# Exploring a minibinder interface with FlgN

The target is the bacterial flagellar protein FlgN: MKDAIIELYEKGLCEKILLYDDLLNCFKKEKEALINMDLDNLWNISKEKDELCLKIDSIRQKIFAAAHFEPGQRHLAPVLIMERLPVNARSKFYELYHTLNKLKNEIDAIRKLNVRTVDHSLKFLDEIISIISGQARQDVIYNDRRRLNQSRSNMILSREV

The starting design is a 77-residue minibinder with four helices: NFKKKFEKAYLNASYFGFGEIINGDDETEEEKKKRKKKRKKLLKRVEDLYKKVEDADDDEDKEELFEMLVVLLARLQ

Predicted complex (target, then binder):
């Protein structure tokens, strides 16, 4: 493996670690904004997450293009990278990859929880929206208010489990 | 205007799924298909509910419901 490609991989991993850490912090801010129902802040956090994802994807594409991996190898598998590294560089790459993988696992756990939370919240919203679409003619002002509060609470509570 | 906010959030959530960015290198093709299918189904469900709110005649709580749907799109990112 050429020295320039090794340097690109190392630089790319270091940059990804910083970006994933920033992304994890965005999810922590999102948790606070949801508790406070701060919708303007949630919008700003979403924009920040998008910008971070663009940067991460750009780094991945740059490394993949420069490395000229075979078409069937669309993964940056650690064993493939380690086998191509000189022995004196392997320890540093192992530490960077381990750090990155830990951050990826933390973020993926939050993402999976968010998917479950959305799935549950949609069931409550579907019921509420059916009511406002003209299904209910009863005086249910108290019930409608409770259902909206329950949906908001479910969005917050499911994040903690 | 909530329509513009929703369309921007929906387009963004459709393009930049975090699962693709984070896990795309580590997943089998079967795992990738399953994750994408689940995400697409949830995005479609949010869009369908948005249209139902938009078409409803009674507008007392519409703004809060639109905002909740946009929040769900942000969480699906």
């Amino acid at each position: 493996m050429k020295d320039a490609i090794i340097e690109l991989y190392e630089k790319g991993l270091c940059e990804k670690i910083l970006l994933y850490d920033d992304l994890l912090n965005c999810f922590k801010k999102e948790k606070e904004a949801l508790i406070n129902m701060d919708l303007d802040n949630l919008w700003n956090i979403s924009k920040e997450k998008d910008e971070l994802c663009l940067k991460i994807d750009s780094i991945r594409q740059k490394i993949f293009a420069a490395a000229h991996f075979e078409p069937g190898q669309r993964h940056l598998a650690p064993v493939l990278i380690m086998e191509r590294l000189p022995v004196n560089a392997r320890s540093k790459f192992y530490e960077l990859y381990h750090t990155l993988n830990k951050l990826k696992n933390e973020i993926d756990a939050i993402r999976k929880l968010n998917v479950r939370t959305v799935d549950h919240s949609l069931k409550f919203l579907d019921e509420i929206i059916s009511i406002i679409s003209g299904q209910a003619r009863q005086d249910v002002i108290y019930n409608d208010r409770r259902r909206l509060n329950q949906s908001r609470s479910n969005m917050i509570l499911s994040r903690e489990v | 205007n909530f329509k513009k906010k929703f369309e921007k959030a929906y387009l963004n959530a459709s393009y930049f799924g975090f699962g693709e960015i984070i896990n795309g290198d580590d997943e089998t093709e079967e795992e990738k298909k399953k994750r994408k299918k689940k995400r697409k189904k949830l995005l479609k469900r949010v869009e369908d509910l948005y249209k139902k709110v938009e078409d409803a005649d009674d507008d007392e709580d519409k703004e809060e419901l639109f905002e909740m749907l946009v929040v769900l799109l942000a969480r699906l990112q």

The site on FlgN is almost entirely helical. The binder's first two helices reach target W43, D50, C53 and I56, with helix 2 also meeting K104 and D108. Helices 3 and 4 lie along a largely nonpolar stretch of the target that includes V118, L122, L125 and I129.

Every structure and binding effect here is computed by structure prediction, and none is measured. Each design is made from the running best and compared with it.

## 1. I21V

Binder I21, in helix 2, rests against target C53, I56 and D57. With valine here, predicted binding is unchanged. V21 keeps C53 and I56, lets go of D57 and makes a backbone hydrogen bond to target Y20. The methyl group it gives up seems dispensable. The starting design remains the running best.

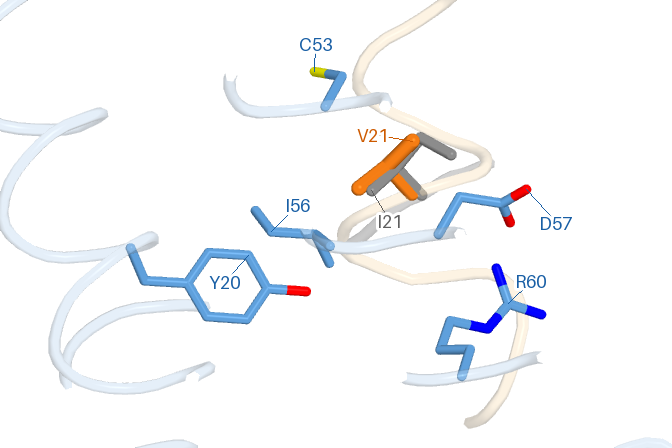
I21V beside target Y20, C53, I56 and D57, with the old side chain gray, the new one orange and target residues blue. Here and below, any dashes link polar atoms that lie close in one sampled model; some don't hold up in repeat predictions, and the text doesn't count them.

## 2. V70G

In helix 4, binder V70 leans on target W43. The glycine replacement ranks about level and is not kept. G70 only grazes target L39 and W43, so the valine's contact probably contributes little, although new salt bridges from binder D61 and E64 to target R145 could mask a cost.

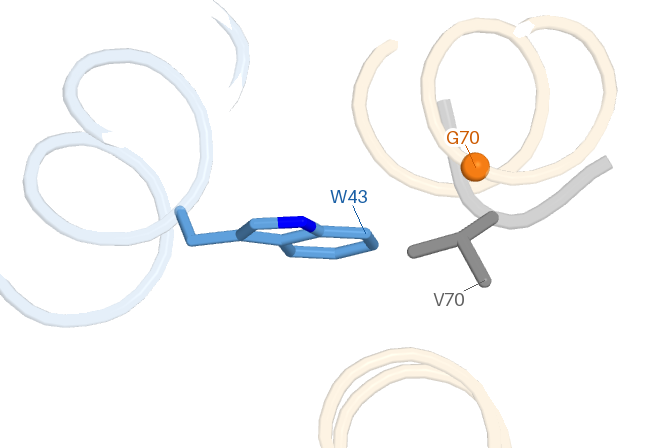
V70G and target W43.

## 3. L72P and R75V

Both positions are in helix 4. Binder L72 contacts target V118, S121, L122 and M155, while R75 reaches L34, T117 and R159 and hydrogen-bonds to N114 and the M155 backbone. The modelled interface holds steady, and neither replacement is kept.

P72 retains target V118 and L122, and V75 meets E30, L34, N114 and V118. The remaining nonpolar contact may suffice, though proline usually strains a helix and this tolerance deserves caution.

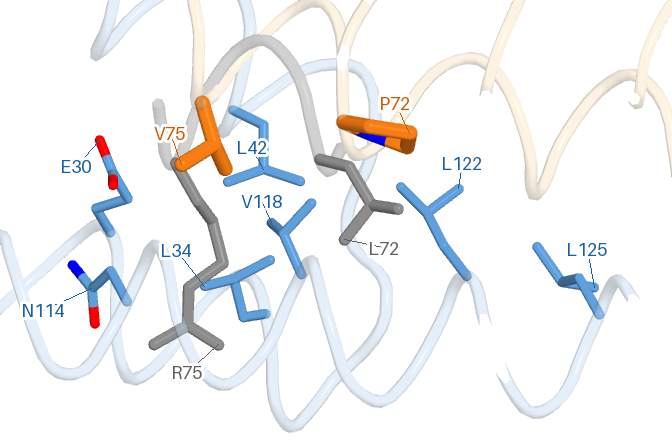
L72P and R75V among target E30, L34, N114, V118 and L122.

## 4. I21V and D26E

Binder I21 again starts against target C53, I56 and D57, and loop residue D26 has a salt bridge to target K104. The pair makes no appreciable difference to predicted binding and is set aside. V21 behaves as before, while the longer E26 only brushes target N101 and K104. Since I21V alone is neutral, the salt bridge appears expendable.

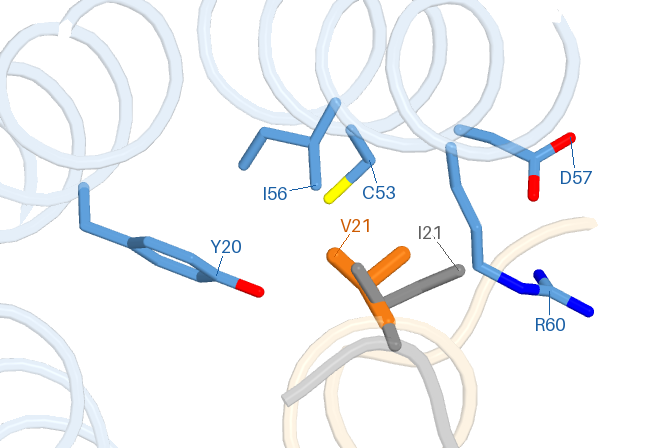
I21V near target Y20, C53, I56, D57 and R60.

## 5. I22F and V53F

Binder I22, in helix 2, touches target K104 and I107 and hydrogen-bonds to K104 through its backbone. V53, in helix 3, sits against target I129. This design ranks far lower and is dropped. The model cannot place it reliably, so there are no new contacts to interpret. An aromatic ring may be too large at either position or both.

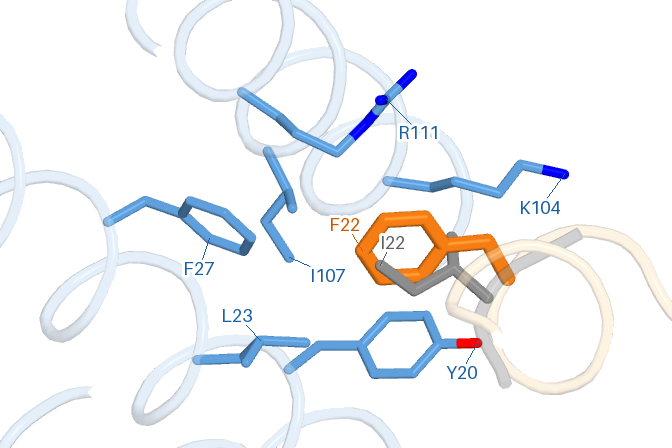
I22F with target Y20, L23, F27, K104, I107 and R111.

## 6. E20D and R45K

Binder E20, in helix 2, has no lasting contact with the target. R45, in helix 3, lies against target L122 and forms a salt bridge with D126. Predicted binding is improved, and this design becomes the running best.

D20 also lacks a steady partner, and K45 keeps target L122 but loses the salt bridge. Elsewhere, binder N12 gains target W43 and binder L49 gains target L125. Better packing nearby may help, but the contacts offer no clear explanation, and neither replacement can be credited alone.

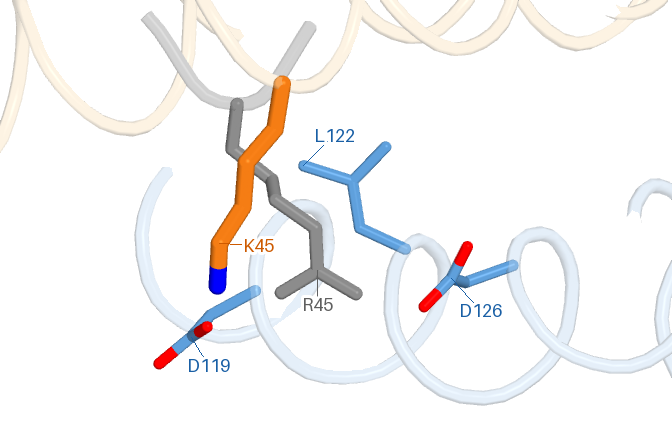
R45K beside target D119, L122 and D126.

## 7. F16V and M68V

Binder F16, in a loop, touches target D50 and L54. M68, in helix 4, spans target L125, L148, R152 and M155. With two valines the design ranks much the same and is not adopted. V16 has no steady contact, while V68 keeps target L125 and R152. The extra reach of the larger side chains apparently adds little.

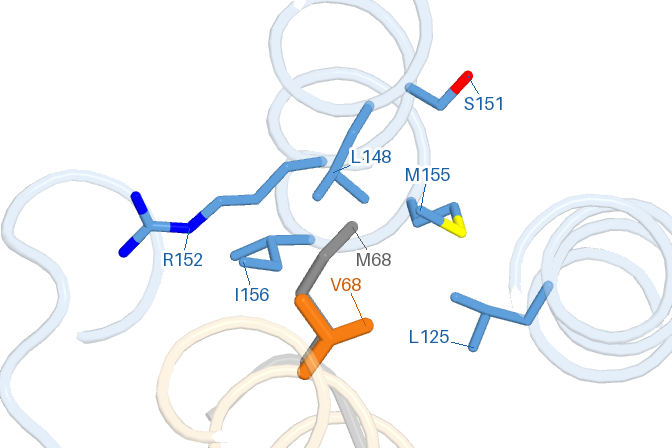
M68V near target L125, L148, R152 and M155.

## 8. F18R

Binder F18, in helix 2, lies against target F27, K49 and C53. With arginine, the modelled interface improves, giving a new running best.

R18 keeps target K49 and C53, forms a salt bridge with D50 and hydrogen-bonds to the side chain and backbone of S46. Binder I22 also gains contacts with target Y20, C53 and R111. This partly polar patch may suit arginine, whose long stem can pack while its tip bonds, despite the nearby positive charge of target K49.

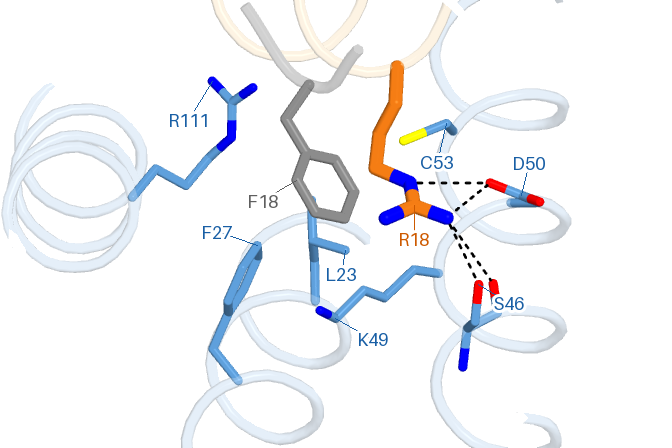
F18R among target F27, S46, K49, D50 and C53.

## 9. G19A

Binder G19, in helix 2, makes only glancing contact with target R111. Alanine leaves predicted binding unchanged, so glycine stays. A19 is just as loosely engaged, suggesting that a methyl group fits here but finds little to grip.

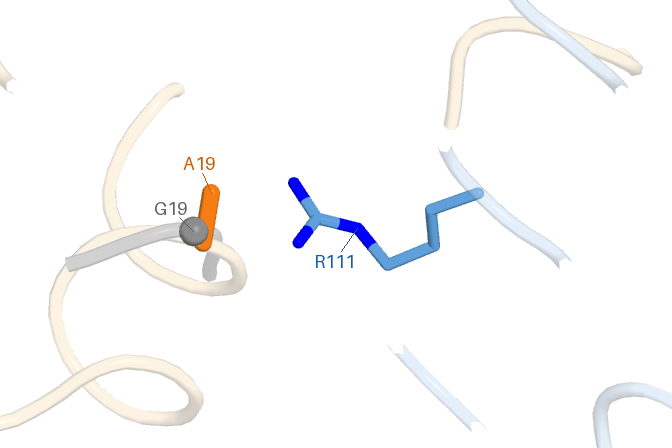
G19A and target R111.

## 10. N12V and R18T

Binder N12, in helix 1, touches target W43, while R18 engages target S46, K49, D50 and C53. The design ranks about even with the running best and is not kept.

V12 still meets target W43, whereas T18 exchanges the arginine's contacts for target F27. Binder F16 gains target L54. New packing may offset the lost polar bonds, so the salt bridge to D50 looks like only one way to use position 18.

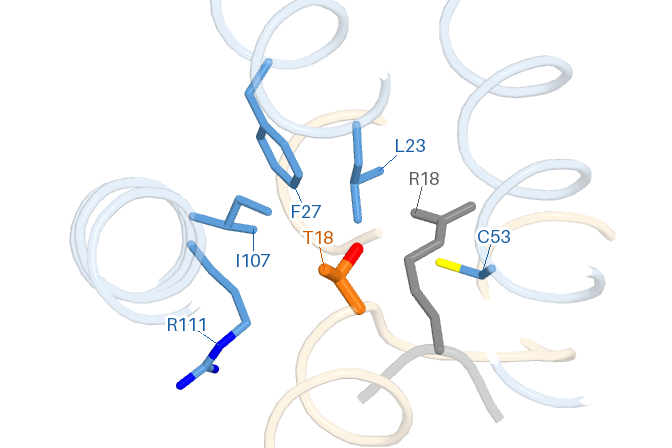
R18T with target L23, F27, C53, I107 and R111, the old binder laid onto the new pose.

## 11. E27T and A74L

Binder E27 is a loop residue with no regular target partner. A74, in helix 4, only skims target E30 and L42. Together the replacements rank higher, and both are carried forward in the new running best.

T27 still has no steady contact, but L74 settles against target L42 and W43. Binder R35 also gains a salt bridge to target D108. Leucine covering a nonpolar patch that alanine hardly reaches is a plausible reason, though no design separates the two replacements.

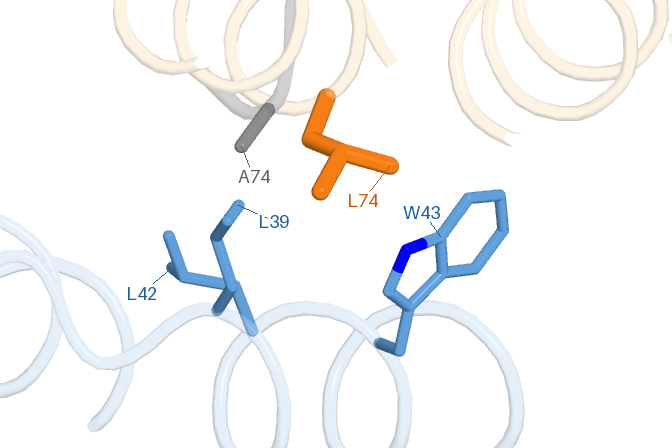
A74L beside target L39, L42 and W43.

## 12. D58E and Q77Y

Binder D58, in a loop, forms a salt bridge with target R145. The terminal Q77 hydrogen-bonds to target D50 and to both the side chain and backbone of S46. Predicted binding is reduced, and the pair is discarded.

E58 is left only brushing target I132, and Y77 scarcely reaches target K49. Both positions lose their polar bonds, and either loss could account for the decline.

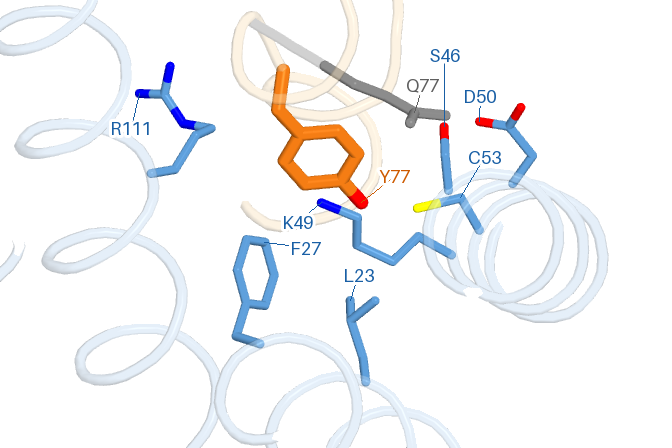
Q77Y near target F27, S46, K49, D50 and C53.

## 13. V71W and R75H

In helix 4, binder V71 touches target L42. R75 contacts target L34, T117 and V118 and hydrogen-bonds to N114. The modelled interface deteriorates sharply, so the running best stands.

W71 reaches target L34, L39 and L42, and H75 hydrogen-bonds to target E30 and N114 while keeping L34 and V118. These contacts do not explain the drop. Position 75 accepts valine in design 3, which casts suspicion on the bulky tryptophan, but histidine or the combination could be responsible.

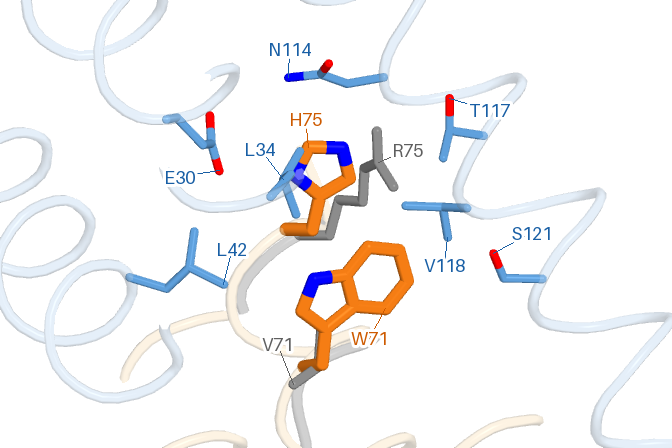
V71W and R75H among target E30, L34, L42, N114 and V118.

## 14. N23L

Binder N23, in helix 2, hydrogen-bonds to target D108. Leucine brings no real change in predicted binding and is not retained. L23 rests against D108 without bonding to it. The original hydrogen bond may be worth little because water can satisfy the same polar groups.

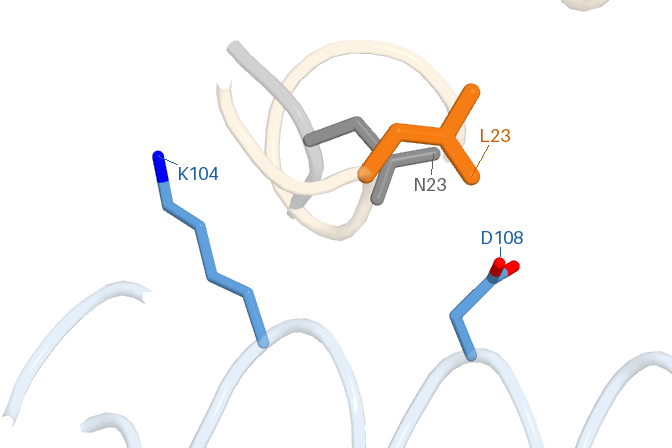
N23L beside target K104 and D108.

## 15. Q77H

Binder Q77 hydrogen-bonds to target S46 and D50 from the end of the chain. The histidine design ranks lower, and glutamine stays.

H77 keeps a hydrogen bond to target D50 but loses S46. Binder R18 picks up bonds to S46, evidently without making up the difference. Glutamine's flexible amide probably bridges these residues better than a rigid ring, which also fits the tyrosine result in design 12.

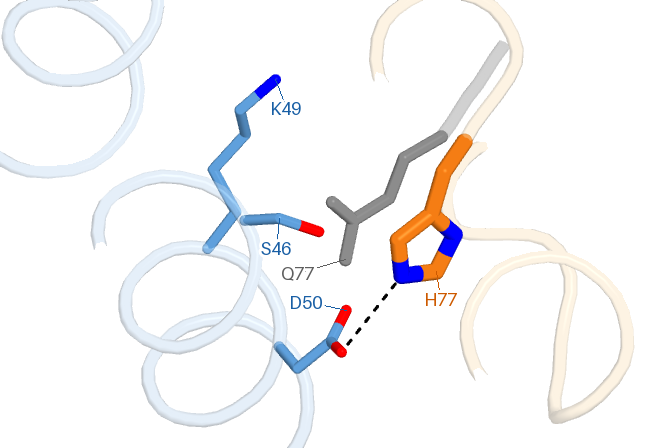
Q77H with target S46, K49 and D50.

## 16. V53A and A56N

Binder V53, in helix 3, contacts target I129, and A56, in the following loop, lightly touches target I132. Predicted binding is reduced, and neither replacement is kept. A53 now hardly reaches I129, while N56 remains marginal at I132. Lost nonpolar packing is a likely cause, although a polar asparagine beside an isoleucine could contribute.

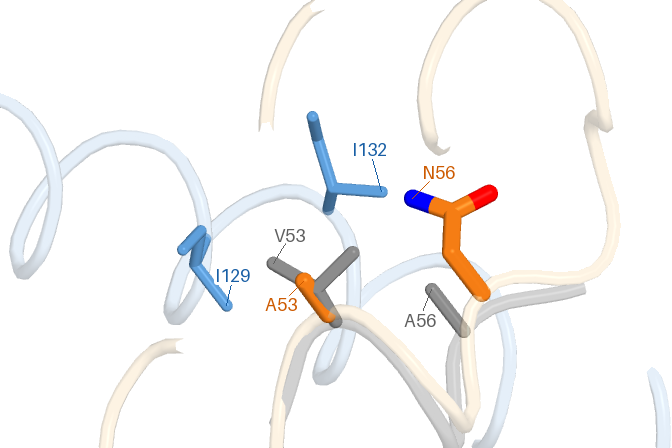
V53A and A56N beside target I129 and I132.

## 17. L65Y

Binder L65, in helix 4, also lies against target I129. With tyrosine the design ranks far lower and is rejected. No dependable bound arrangement emerges. The larger ring and its hydroxyl may fit poorly against this nonpolar surface, or may disturb the binder's own helix packing.

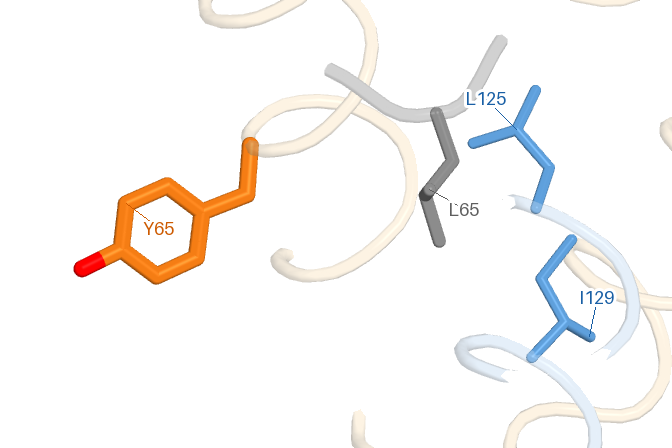
L65Y near target L125 and I129, the variant laid onto the earlier design's pose.

## The best design and what FlgN favors

Design 11 is the overall best. It carries F18R, E20D, E27T, R45K and A74L, ranks far higher than the start and has a confidently predicted interface.

Its sequence is: NFKKKFEKAYLNASYFGRGDIINGDDTTEEEKKKRKKKRKKLLKKVEDLYKKVEDADDDEDKEELFEMLVVLLLRLQ

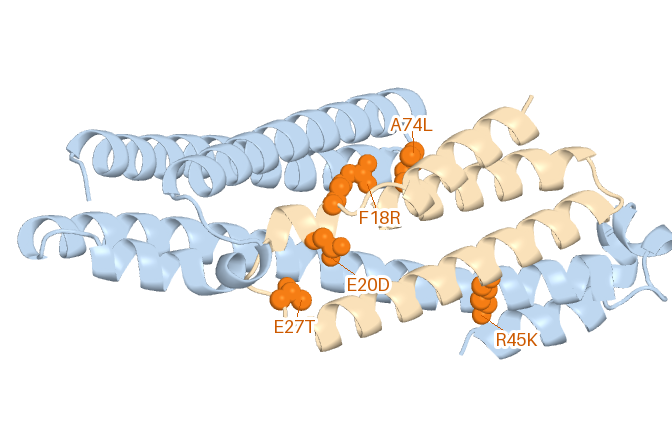
The final complex, with the target pale blue, the binder pale orange and side chains that differ from the start as orange spheres.

The predictions favor medium-sized aliphatic side chains along the target's nonpolar stretch. Binder L49, V53 and L65 cover target I129, while binder V46, M68, L72 and L76 meet target residues from V115 to L125. Binder I21 and I22 supply a second patch around target C53, I56 and I107. Leucine at binder position 74, against target L42 and W43, belongs to a favored pair of replacements.

Near target S46 and D50, the predictions favor flexible polar side chains: glutamine at binder position 77, and arginine over phenylalanine at 18, although threonine there is tolerated alongside N12V. Binder positions 21, 23, 26 and 70 appear more forgiving.

The predictions argue against tyrosine at binder position 65 and rings at 77. They also disfavor the pairs I22F with V53F, V71W with R75H, and V53A with A56N, without showing which member is responsible. On this target, a side chain's fit appears to matter more than how many residues it touches.